Client: The target is a bacterial 4Fe-4S ferredoxin-type domain-containing protein.

Target sequence: MQLKMPWIDRALCKRELDCKAALNCKKKAFHVQPASMDEPGLAAEFPLIDLEECKRCGDCEKACANHAVKMI

Starting nanobody, numbered sequentially along the chain: QVKLEESGGGLVQAGRSLRLSCAASEHLSSEYMVGWFRQAPGKERESVAVILGRRGITSYADSVKGRFTISRDNAKKTLYLQMNSLKPEDTAVYYCAALRGPYIDDASWGQGTQVTVSS

Consultant: All structures and binding effects here are computed predictions, not experimental findings.

Client: The first mutant has Y32F and Y103V. The binder's Tyr32, in CDR1, contacts target Ile49 and Leu51. Its Tyr103, in CDR3, touches target Ile8, Arg10 and Phe46 and hydrogen-bonds to the Pro47 backbone. Any predicted binding penalty?

Consultant: Yes, a large one, and no reliable pose emerges. Valine lacks tyrosine's reach and hydroxyl, which may matter, though either edit could be responsible.

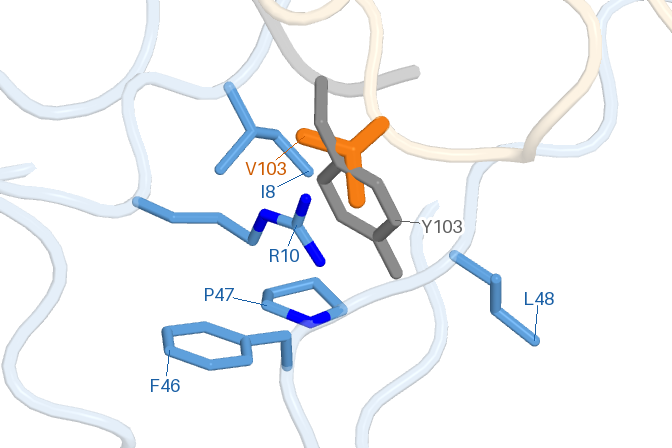
Y103V overlaid on the earlier pose near target Ile8, Arg10 and Phe46, with the old side chain gray, the new orange and target residues blue. Throughout, dashed lines are the polar contacts of just the one model drawn; the discussion ignores those that don't recur across predictions.

Client: Next are L52G and D105N. Leu52, in CDR2, touches target Leu51, and Asp105, in CDR3, forms a salt bridge with target Arg10. Is this mutant a stronger binder?

Consultant: No, it's predicted to be much weaker, with no dependable placement. Removing a hydrophobic side chain and a complementary charge could each hurt.

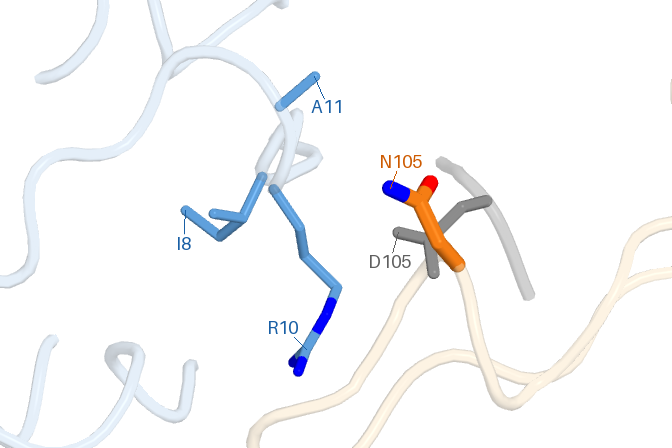
D105N beside target Ile8, Arg10 and Ala11.

Client: What's the likely effect of Y32P with L52Y? Both original residues touch target Leu51, and Tyr32 also meets Ile49.

Consultant: Likely no real change in binding, so the start remains the working design. Pro32 only grazes Leu51, while Tyr52 reaches target Met5 and Leu51, and binder Arg54 and Arg55 add contacts with target Glu52. Gains may offset losses.

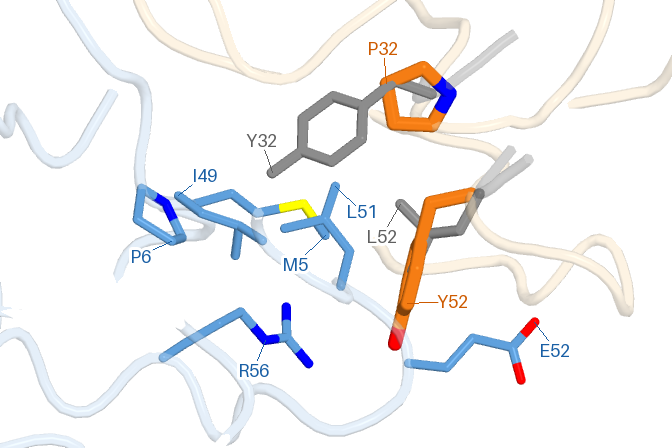
L52Y and Y32P near target Met5, Ile49 and Leu51.

Client: Consider I57T and P102L. Ile57, in CDR2, rests against target Glu52. Pro102, in CDR3, touches target Ile8, Leu48 and Ile49, with a backbone hydrogen bond to Ile8. Any penalty?

Consultant: Yes, a large predicted penalty. Thr57 makes no lasting contact. Leu102 keeps the hydrogen bond but trades side-chain contact with Ile8 and Leu48 for Leu51, which binder Tyr32 loses. Proline's compact ring may fit better, though I57T could contribute.

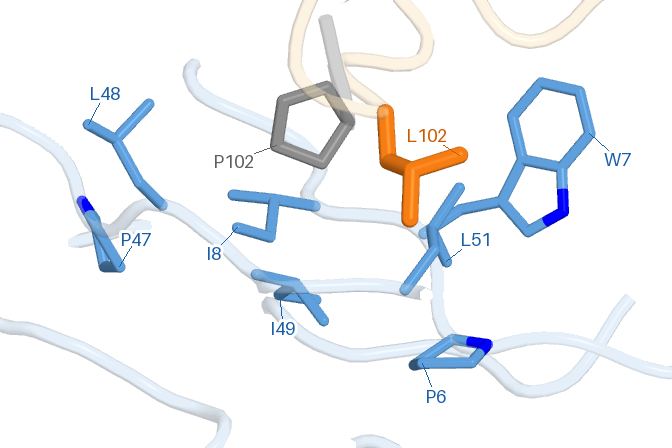
P102L among target Ile8, Leu48, Ile49 and Leu51.

Client: Does R54K with Y103T make a stronger binder? Arg54, in CDR2, just brushes target Glu52, while Tyr103 lies against target Ile8, Arg10 and Phe46.

Consultant: No, the model expects a far weaker one and can't place it confidently. Lysine preserves the charge at a marginal contact, so I suspect the lost aromatic ring more.

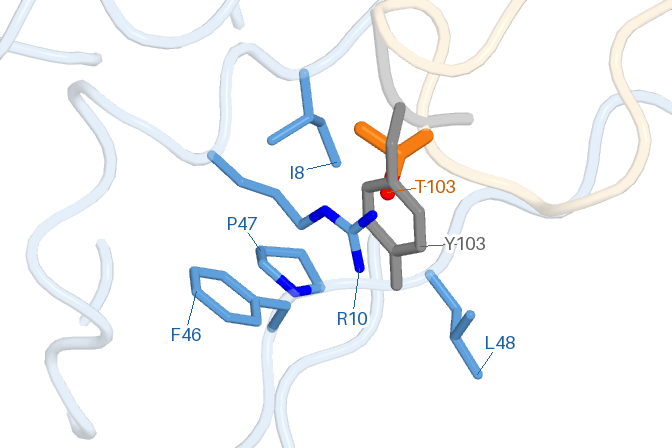
Y103T overlaid on the earlier pose near target Ile8, Arg10 and Phe46.

Client: What's the likely effect of Y103F and D106F? Tyr103 hydrogen-bonds to the target's Pro47 backbone, and Asp106, also in CDR3, pairs with target Arg10.

Consultant: Likely a large loss in binding, with the pose uncertain. Keeping the ring isn't enough here. The missing hydroxyl, the missing negative charge or both may be the cause.

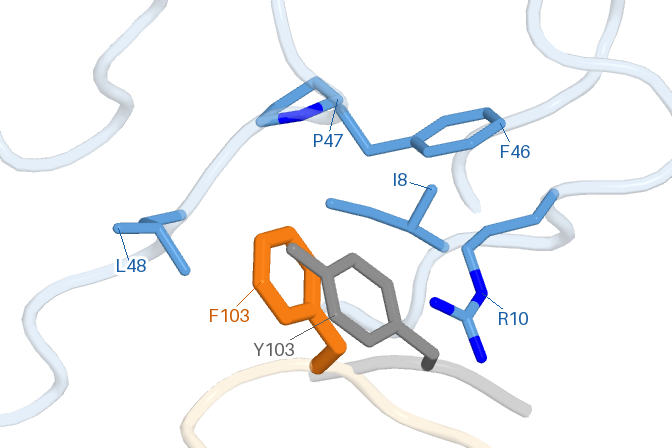
Y103F overlaid on the earlier pose near target Arg10, Phe46 and Pro47.

Client: Now I104F and D105E. Ile104, in CDR3, touches target Trp7, Ile8, Asp9 and Ile72 and shares a backbone hydrogen bond with Ile8. Asp105 pairs with Arg10. Any penalty?

Consultant: Yes, the predicted penalty is severe, and no convincing complex forms. Phenylalanine may fit poorly in isoleucine's place, or the longer glutamate may misplace the charge.

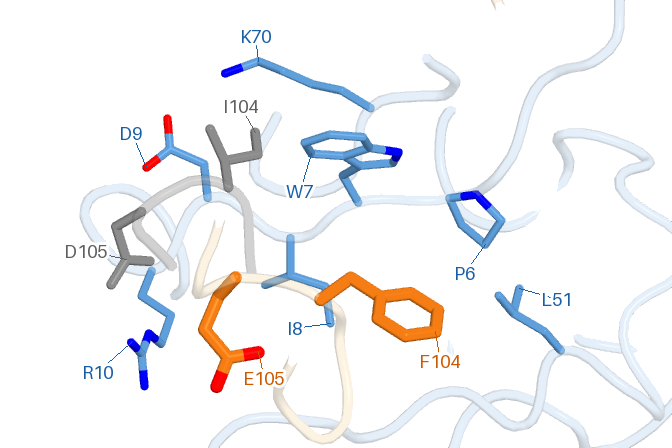
I104F and D105E overlaid on the earlier pose near target Trp7, Ile8 and Arg10.

Client: In CDR2, Leu52 touches target Leu51 and Ser59 touches target Leu3. Is the mutant with L52V and S59R a stronger binder?

Consultant: Yes, it's predicted to be stronger and becomes the working design. Val52 retains the Leu51 contact. Arg59 keeps Leu3, hydrogen-bonds to the Leu51 backbone and lies against target Arg56 despite their like charges. Binder Arg55 adds a backbone hydrogen bond with target Glu52. Arginine's reach plausibly helps, but neither edit is isolated.

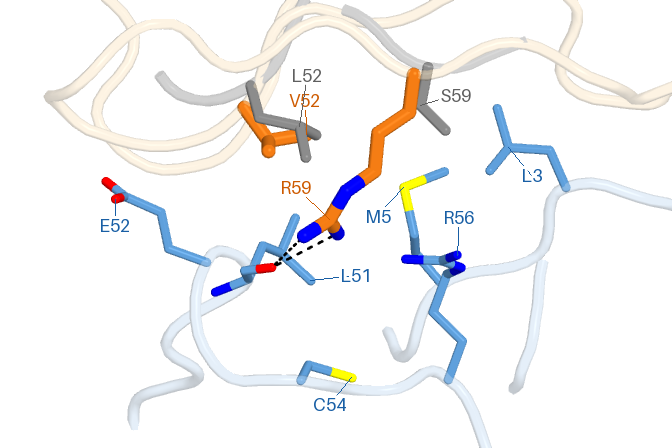
S59R and L52V near target Leu3, Leu51 and Arg56.

Client: What's the likely effect of V52L and R59E? Val52 touches target Leu51, while Arg59 bonds to that residue's backbone and sits near target Arg56.

Consultant: Likely a large drop in binding, so Val52 and Arg59 stay. Glu59 forms a salt bridge with Arg56, but cannot donate the hydrogen bond to Leu51. Leu52 touches target Leu51 and Glu52. That hydrogen bond may matter more than charge pairing, although the restored leucine complicates the comparison.

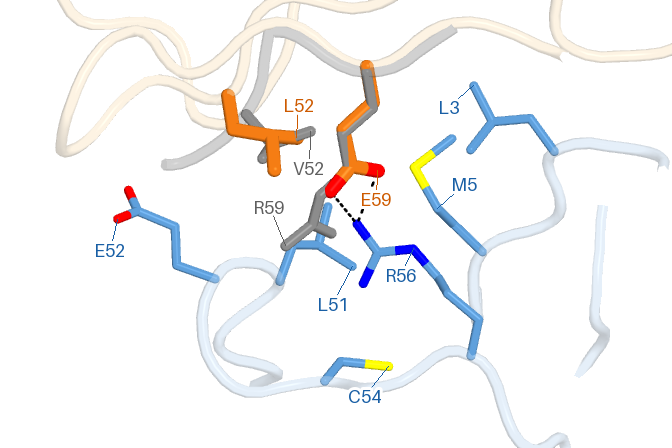
R59E and V52L near target Leu51, Glu52 and Arg56.

Client: Take Y32F with L99S. In the working design, Tyr32 touches target Ile49 and Leu51 and hydrogen-bonds to the Pro6 backbone. Leu99, in CDR3, meets target Trp7. Any penalty?

Consultant: None; it's a predicted bonus, and both edits join the working design. Phe32 gives up the hydrogen bond but touches Trp7 alongside Ile49 and Leu51. Ser99 still meets Trp7, while binder Phe37 and Trp109 lose it. A nonpolar ring may suit this hydrophobic patch, though the contacts don't fully explain the gain. It also points toward Y103V as the first mutant's problem.

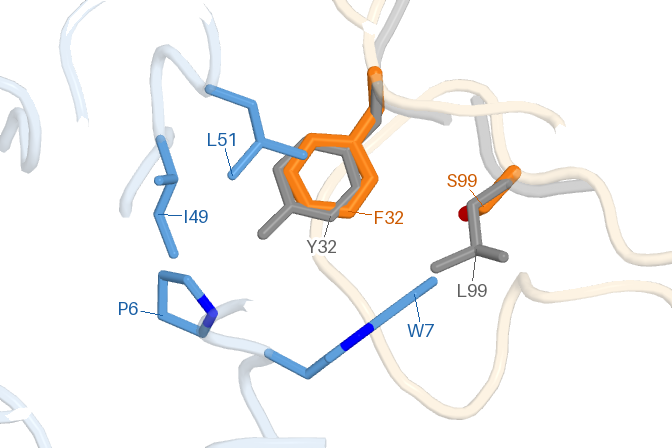
Y32F and L99S near target Trp7, Ile49 and Leu51.

Client: Next are M33R and Y103I. Met33, in CDR1, touches target Trp7 and Leu51, and Tyr103 bonds to the target's Pro47 backbone. A stronger binder?

Consultant: No, a much weaker one in the model. Arg33 keeps those neighbors and bonds to the target's Pro6 backbone. Ile103 still touches target Ile8, Arg10 and Phe46 but loses the hydrogen bond, and binder Phe32 loses its hydrophobic contacts. Placing a charge beside that patch may add to the cost.

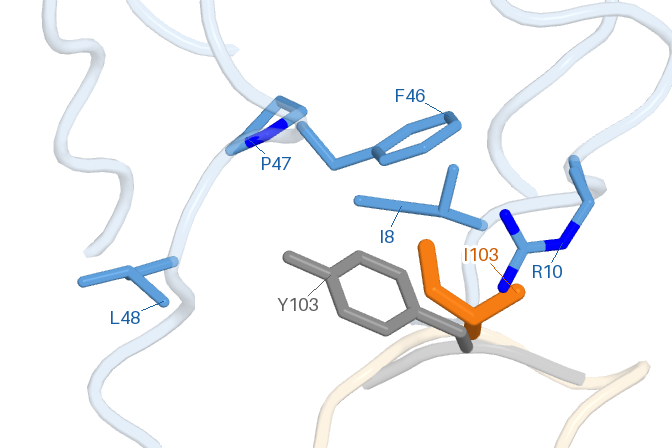
Y103I near target Ile8, Arg10, Phe46 and Pro47.

Client: What's the likely effect of Y103A and I104A? Together, the original residues cover target Trp7 through Arg10, plus Phe46 and Ile72.

Consultant: Likely a steep loss in binding, without a trustworthy pose. Alanines probably leave too little surface to hold CDR3 against the target's strand.

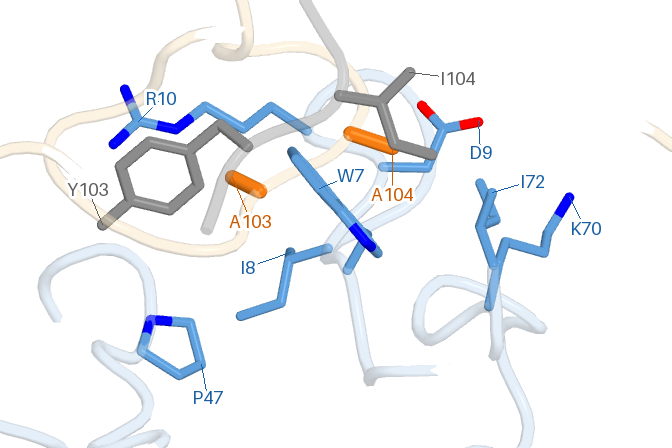
Y103A and I104A near target Trp7, Ile8, Arg10 and Ile72.

Client: Ser99 touches target Trp7, and Pro102 sits against target Ile8, Leu48 and Ile49. Any penalty from S99W with P102W?

Consultant: Yes, a heavy one is predicted. Trp99 still touches Trp7. Trp102 keeps the Ile8 backbone bond and adds one to Ile49, but no longer nestles against Ile8. Binder Phe32 loses Trp7 and Ile49, suggesting that the bulky rings disturb neighboring contacts.

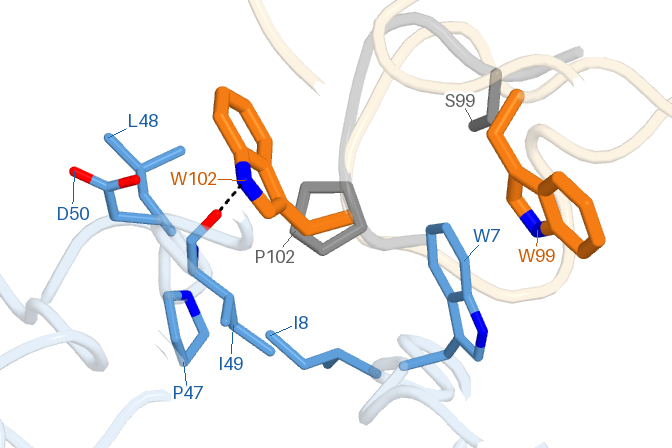
P102W and S99W near target Trp7, Ile8 and Ile49.

Client: Do V52E and P102F give a stronger binder? Val52 touches target Leu51, and Pro102 contacts target Ile8, Leu48 and Ile49.

Consultant: No, predicted binding is far weaker. Binder Glu52 leaves Leu51 for a salt bridge with target Arg56. Phe102 keeps the backbone bond but shifts onto Leu51, and binder Phe32 loses its contacts. Again, a new salt bridge apparently can't compensate for disrupted hydrophobic packing.

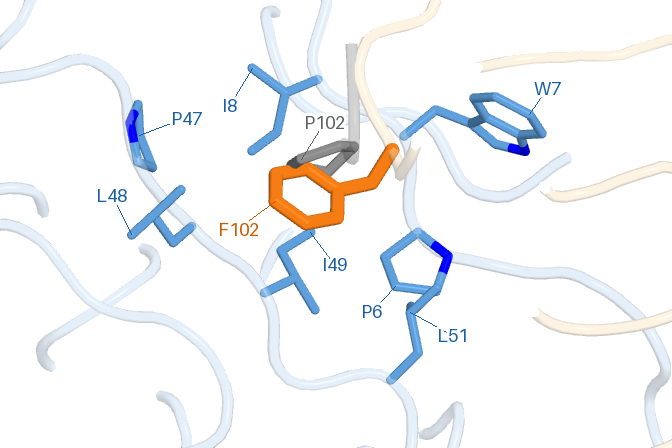
P102F near target Ile8, Leu48, Ile49 and Leu51.

Client: What's the likely effect of G53A with Y103A? Gly53, in CDR2, skims target Glu52, while Tyr103 engages target Ile8, Arg10, Phe46 and Pro47.

Consultant: Likely a major loss in binding. Ala53 remains peripheral, Ala103 retains only Arg10, and binder Pro102 loses target Leu48. Binder Arg54 gains salt bridges with target Asp50 and Glu52, but these seem not to make up for the missing tyrosine.

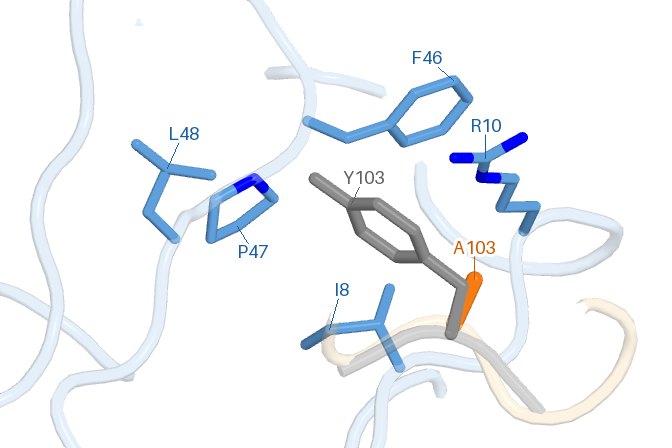
Y103A near target Ile8, Arg10, Phe46 and Pro47.

Client: Ile104 lies against target Trp7, Ile8, Asp9 and Ile72, and Asp105 pairs with target Arg10. Any penalty from I104K and D105Y?

Consultant: Yes, a large computed penalty, with no credible pose. Lysine brings charge into a mostly hydrophobic site and tyrosine can't form the salt bridge, so either could be the cause.

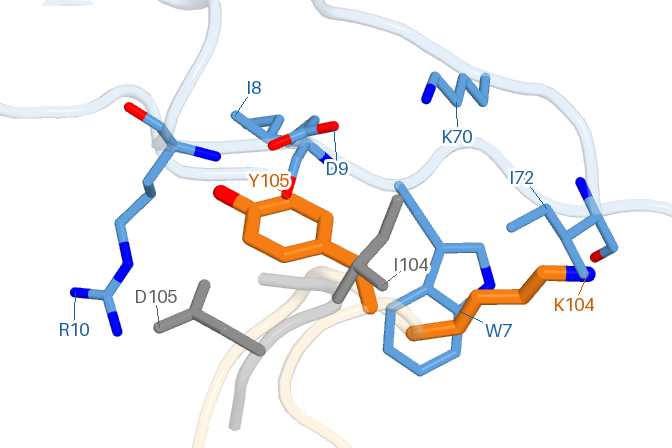
I104K and D105Y overlaid on the earlier pose near target Trp7, Arg10 and Ile72.

Client: Which design comes out best overall?

Consultant: The one carrying Y32F, L52V, S59R and L99S. It is predicted to bind far better than the start, with a confidently modelled interface.

Its sequence is: QVKLEESGGGLVQAGRSLRLSCAASEHLSSEFMVGWFRQAPGKERESVAVIVGRRGITRYADSVKGRFTISRDNAKKTLYLQMNSLKPEDTAVYYCAASRGPYIDDASWGQGTQVTVSS

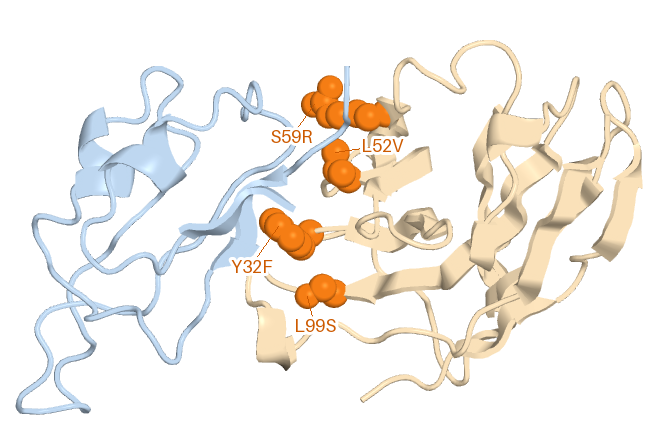
The final complex, with the target pale blue, the binder pale orange and the side chains that differ from the start as orange spheres.

Client: What does this target want from a binder?

Consultant: The predictions favor a CDR3 held against the target's Trp7 and Ile8 by backbone hydrogen bonds, with compact Pro102, aromatic, hydrogen-bonding Tyr103 and aliphatic Ile104. Negative Asp105 and Asp106 complement target Arg10. Around the target's Trp7, Ile49 and Leu51, they favor nonpolar Phe32, Met33 and Val52 with a small Ser99, while long Arg59 reaches the Leu51 backbone.

They disfavor replacing Tyr103 or Ile104, enlarging Pro102, removing the aspartates, and trading hydrophobic contacts or backbone hydrogen bonds for salt bridges to target Arg56. Since every mutant pairs two edits, each residue's individual contribution remains an inference.